The target was the crossover junction endodeoxyribonuclease RuvC from Acidiphilium cryptum.

Target sequence: MPIRARIIGIDPGLRFTGFGIIEADGNRLRHVADGVIATDGAAAVAERLHTLDAALARLLATYAPDHAAVEETYVNRNATATLKLGYARGVALLAPARAGIAVAEYGAKTVKRAVVGTGAAEKDQVALMVRRLLPGAAITRADAADALAVAICHAHHLATASRVPAA

Starting nanobody (VHH), numbered sequentially along the chain: EVQLVESGGGLVQAGGSLRLSCAASGSSISGYDLRWYRQAPGKQRELVASIYSTDRTRYVDSVKGRFTISRDNAENTLYLQMNSLKPEDTAVYYCWDPIGLSGSGSYWGQGTQVTVSS

All structures and outcomes here were computational predictions, with nothing measured in the lab.

In round 1, P98V/L101I/S102G seemed to hurt predicted binding. In the parent, these CDR3 residues lay along a target strand: Pro98 and Ser102 made backbone hydrogen bonds to the target's Ala38 and Asp34, and Leu101 rested on its Phe19. Glycine removed a hydroxyl and may have loosened this pairing, but the variant could not be docked reliably, and no single mutation could be blamed.

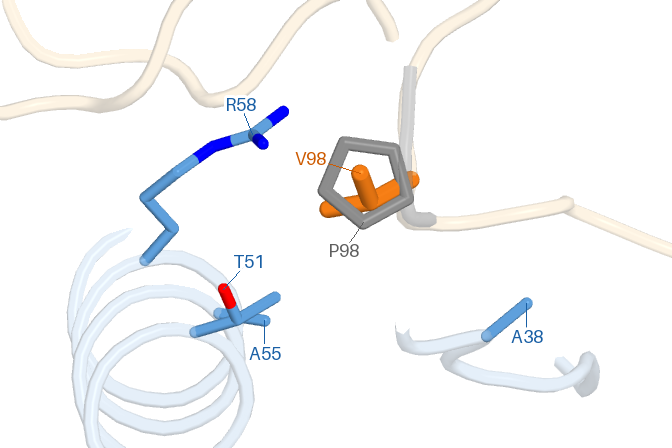
P98V near target Ala38 and Thr51, with the old side chain gray, the new one orange and target residues blue. Here and below, any dashes link polar atoms that lie close in one sampled model; the text counts only contacts that most of the models share.

In round 2, the R35L/Y52G/S102R variant was predicted to lose much of its affinity, and its placement was uncertain. Binder Arg35 in CDR1 had formed a salt bridge with target Asp40, and Tyr52 in CDR2 had hydrogen-bonded to the same residue. Leucine and glycine could supply neither interaction, while arginine put a long side chain where Ser102 had fitted against target Asp34.

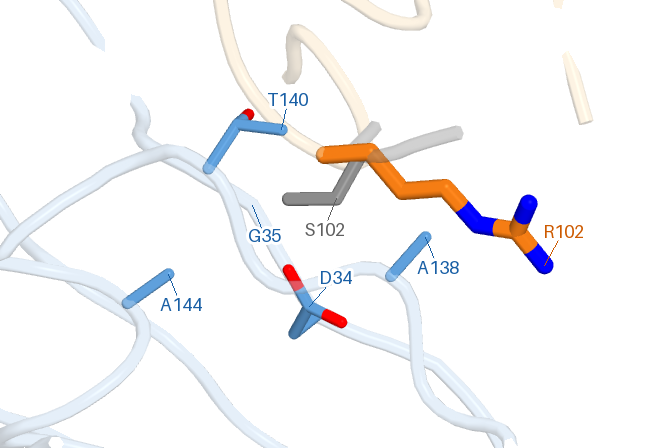
S102R with target Asp34, Gly35 and Ala138.

With R35H alone, in round 3, the complex was expected to form less readily. No dependable pose emerged, but histidine, shorter than arginine and mostly neutral, was probably a poor substitute in the salt bridge to target Asp40.

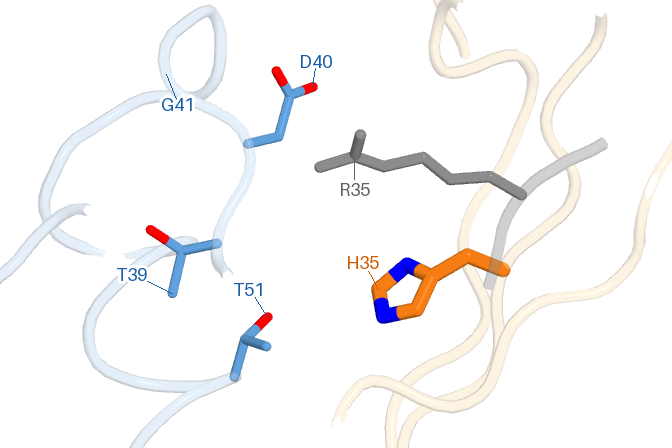
R35H with target Thr39, Asp40 and Gly41.

Compared with the parent, round 4's Y32D/I99N/L101I showed a large loss of predicted affinity. Binder Tyr32 had lain against target Arg58, and Ile99 had nestled among the target's Phe19, Ala55, Arg58 and Leu59. Polar asparagine would suit that largely hydrophobic patch badly, though without a trustworthy pose this remained an inference.

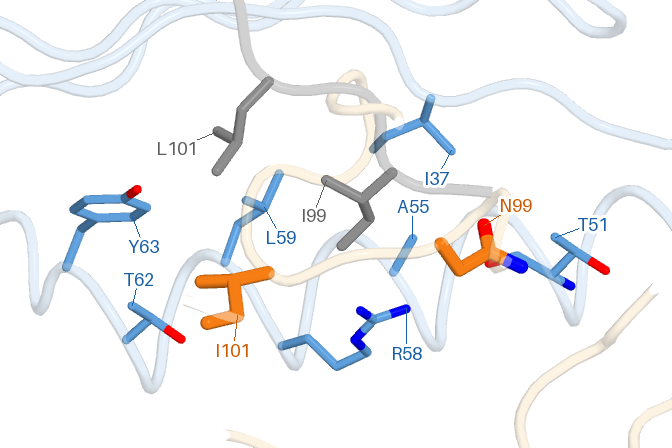
I99N and L101I, laid onto the parent's pose, near target Ala55, Arg58 and Leu59.

Round 5 introduced D33K/Y52F/R56A, and a severe impairment of predicted binding followed. The binder's Asp33 had hydrogen-bonded to target Thr51, Tyr52 to Asp40, and Arg56 had paired with Glu47. The mutations reversed a charge, removed a hydroxyl and deleted a cation, plausibly dismantling this polar network, and the model found no convincing complex.

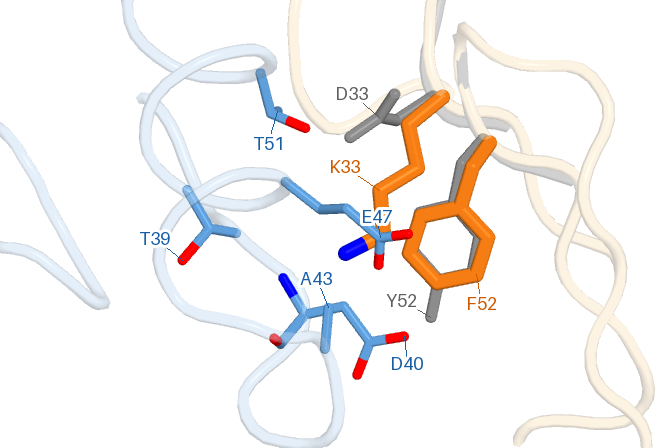
D33K and Y52F, laid onto the parent's pose, near target Asp40, Glu47 and Thr51.

Y52W/R58S/P98I, in round 6, seemed to hurt modelled binding badly. The binder's own Arg58, in CDR2, had only grazed target Ala42, whereas Tyr52 and Pro98 sat well within the interface. Tryptophan lacked the hydroxyl suited to target Asp40, but the pose was too uncertain to test that explanation.

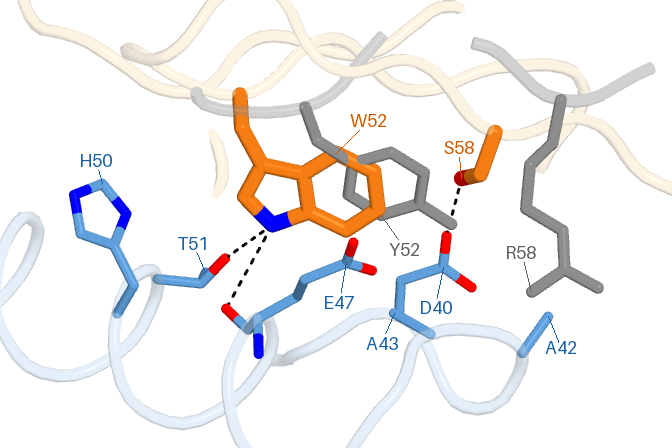
Y52W and R58S near target Asp40, Ala42 and Glu47.

In round 7, the R58T/D97W/L101E variant was expected to lose affinity sharply. Tryptophan could not reproduce the salt bridge from binder Asp97 to target Arg58, and glutamate put a charge where leucine had met target Phe19. Either could have been costly; again, the binder had no well-defined position.

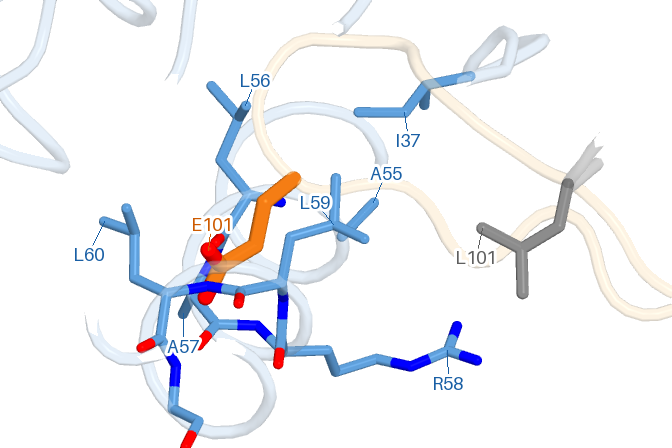
L101E, laid onto the parent's pose, near target Ile37, Ala55 and Leu59.

With S27W, in round 8, the complex was predicted to form more readily. Ser27 in CDR1 had made no consistent contact, while the tryptophan reached target Arg58 and packed against it. A broad indole ring suits both the aliphatic stem and the charged head of arginine, which probably explained the gain. This variant became the parent.

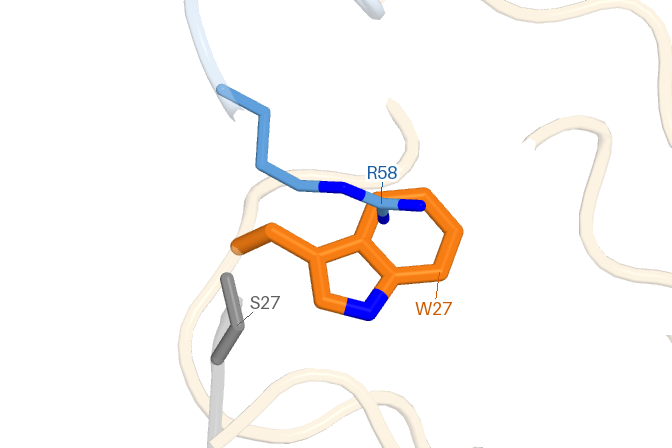
S27W with target Arg58.

Against this new parent, round 9's G100R showed essentially no change in predicted affinity. Arginine kept the backbone hydrogen bond that glycine had made to target Val36, as one would expect of a main-chain interaction, although binder Tyr107 no longer rested on target Ala38. The mutation was not retained.

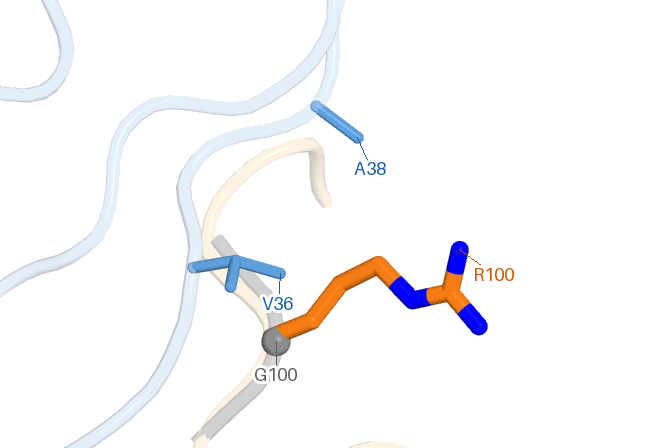
G100R with target Val36 and Ala38.

Round 10 brought Y32F/T54D/Y107N, and predicted binding was impaired. Binder Tyr32, which by now hydrogen-bonded to the backbone of target Ala54, gave way to a phenylalanine lying on target Arg58. Thr54 in CDR2 had hydrogen-bonded to target Glu47; aspartate, presumably repelled, made no lasting contact. Asn107 merely brushed target Ala38. New contacts from binder Trp27 to target Leu59 and from Tyr52 to Glu47 evidently did not compensate.

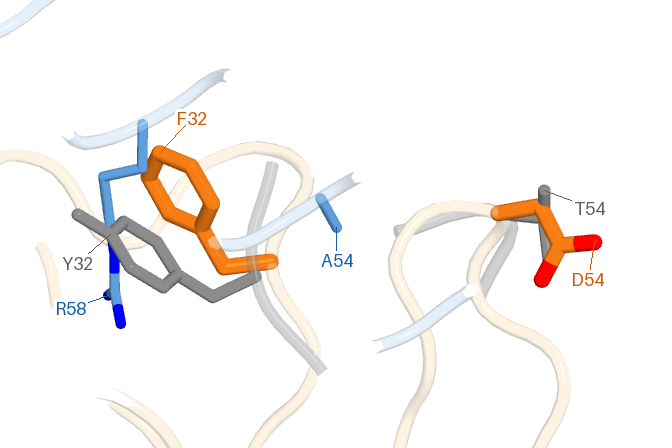
Y32F and T54D near target Ala54 and Arg58, with the old binder laid onto the new pose.

P98V by itself, in round 11, seemed to hurt predicted binding. Valine preserved the backbone bond to target Ala38 and the packing on Thr51, and binder Arg35 gained a hydrogen bond to the Ala38 backbone. However, binder Trp96 and Tyr107 came off Ala38, and Tyr52 came off target Glu47. The cost in this parent therefore appeared to lie in the neighbouring packing.

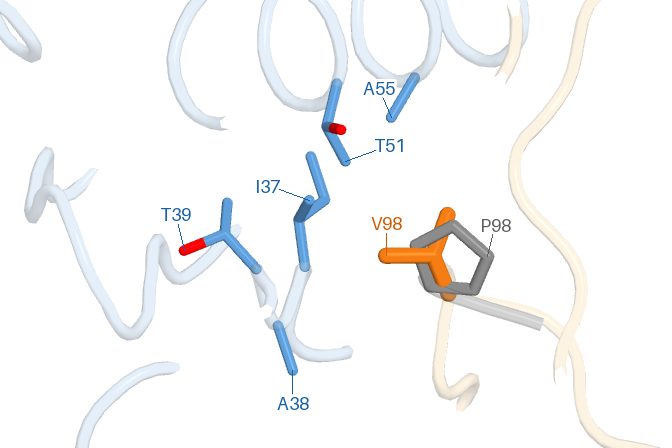
P98V with target Ile37, Ala38 and Thr51.

In round 12, the Y32V/D33T/Y52R variant was predicted to lose a great deal of affinity. Val32 scarcely reached the target helix, and Thr33 kept a hydrogen bond to target Thr51 but lost aspartate's backbone bond and packing there. Arg52 still touched target Glu47 but abandoned Asp40 and Ala43, and the binder's Arg56 lost its salt bridge. A positive charge alone apparently could not replace the tyrosine.

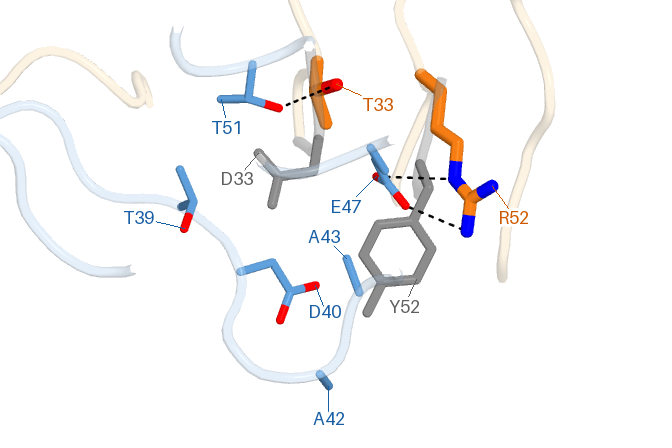
Y52R and D33T near target Asp40, Glu47 and Thr51.

With S28T/Y32V/P98V, in round 13, the complex was expected to form more readily. Binder Ser28 had been idle, but the backbone of Thr28 hydrogen-bonded to target Arg58. Val32 packed against that arginine, giving up tyrosine's hold on target Ala54 and Ala55. Val98 kept its backbone bond to target Ala38, and binder Thr54 settled against target His50. Since both valines had appeared in poorer variants, the gain may have depended on CDR1 resettling as a whole. All three mutations passed into the new parent.

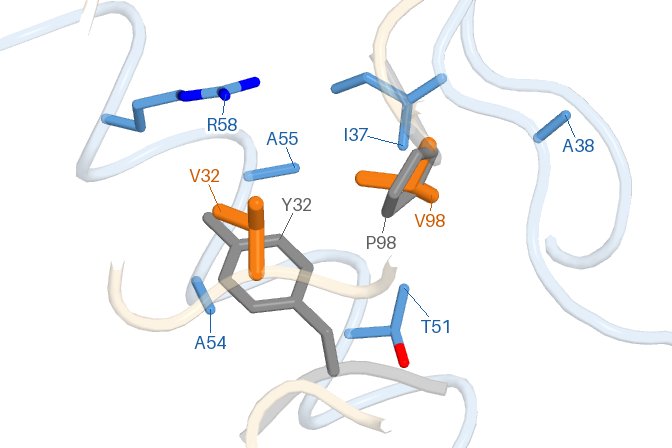
P98V and Y32V near target Ala38, Ala54 and Arg58.

Relative to that parent, round 14's V32I/R58V/L101F showed about the same predicted affinity. Phe101 extended leucine's contact with target Phe19 to Ala33, Leu59 and Tyr63, and binder Gly103 gained a backbone bond to target Ala138. Meanwhile, Ile32 shifted from target Arg58 to Ala54, and valine removed the salt bridge that binder Arg58 had by then formed with target Asp40. Gains and losses may have cancelled, and the parent stayed.

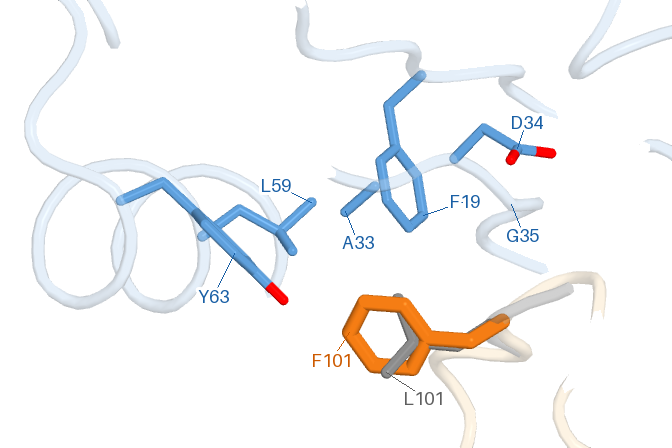
L101F with target Phe19, Ala33, Leu59 and Tyr63.

Round 15 introduced W27E/Y52H/G103I, and a large impairment was predicted, with no credible pose. Glutamate removed the ring lying on target Arg58, histidine probably fell short of tyrosine's reach to target Asp40, and isoleucine added bulk where glycine had skimmed target Ala138.

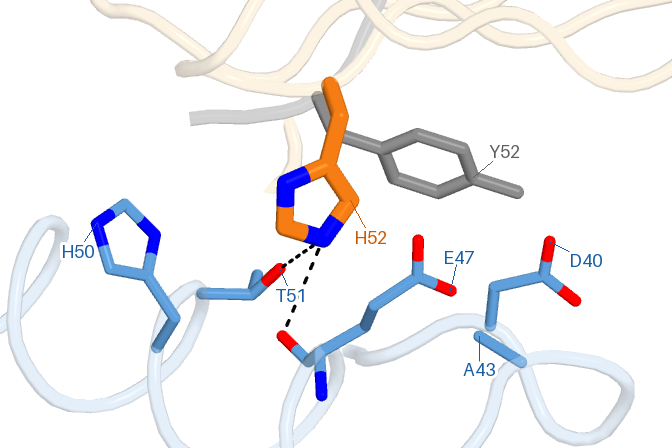
Y52H with target Asp40, Ala43 and Glu47.

G31I/R35T/Y52M, in round 16, seemed to hurt computed binding severely. Ile31, like glycine, hardly met target Ala54. Thr35 lost arginine's packing on target Asp40, and Met52 kept only the contact with Glu47, whose hydrogen bond to binder Thr54 also disappeared. Although Val98 gained packing on target Thr51, letting go of Asp40 looked the likeliest cause.

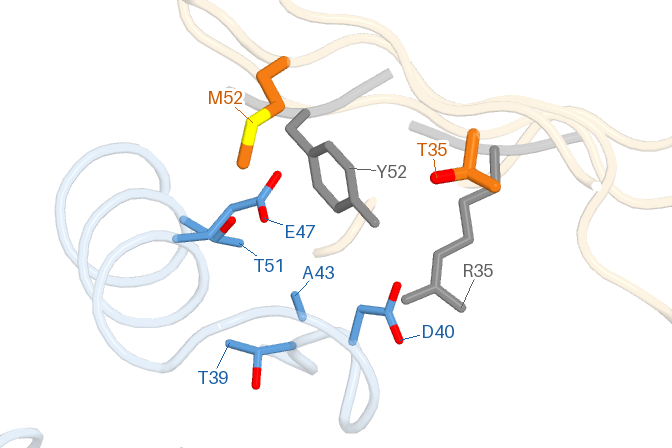
Y52M and R35T near target Asp40, Ala43 and Glu47.

In round 17, the T57I/R58H/G100R variant was predicted to gain affinity, and it replaced the parent. Binder position 57 stayed off the target, and His58 gave up arginine's salt bridge to target Asp40. Arg100 added packing on target Val36 to its backbone bond, and binder Arg56 packed against target Glu47. As G100R alone had been neutral in an earlier parent, these contacts did not fully explain the gain.

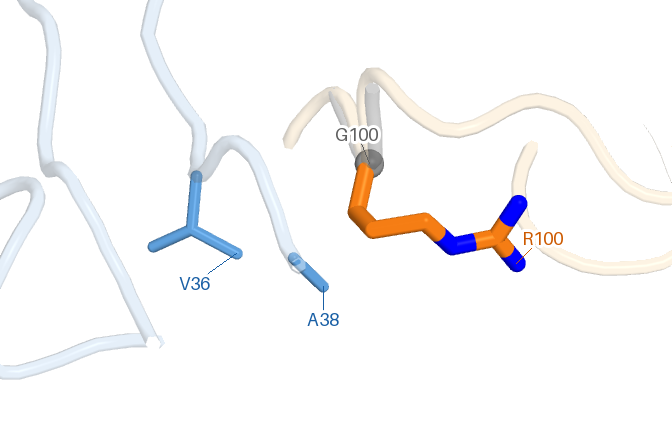
G100R with target Val36 and Ala38.

That variant, carrying S27W/S28T/Y32V/T57I/R58H/P98V/G100R, was the best overall, with a confidently modelled interface and far better predicted binding than the start.

Final sequence: EVQLVESGGGLVQAGGSLRLSCAASGWTISGVDLRWYRQAPGKQRELVASIYSTDRIHYVDSVKGRFTISRDNAENTLYLQMNSLKPEDTAVYYCWDVIRLSGSGSYWGQGTQVTVSS

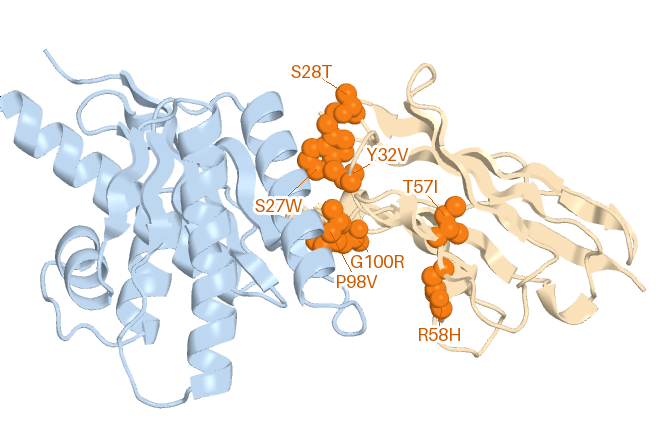
The whole final complex, with the target pale blue, the binder pale orange and side chains differing from the start as orange spheres.

Overall, the predictions favored a CDR3 whose backbone at positions 98, 100 and 102 paired with the target's Ala38, Val36 and Asp34. Binder Ser102 added a small polar side chain, while Ile99 and Leu101 supplied hydrophobic ones for the patch around target Phe19. Target Arg58 was best surrounded by an aromatic ring at binder position 27, the backbone of 28, nonpolar packing from 32 and the negative charge of Asp97.

On the polar side, the predictions favored binder Asp33 against target Thr51, Tyr52 against Asp40, and the hydrogen-bond donors Thr54 and Arg56 against Glu47. Binder Arg35 was worth keeping too, though its contact faded by the end, whereas binder Arg58 was replaceable. They argued against polar residues at 99 or 101, an acid at 54, and replacing Asp33 or Tyr52, although these changes were only tested in combination. Every variant lacking Tyr52 was predicted to bind far worse.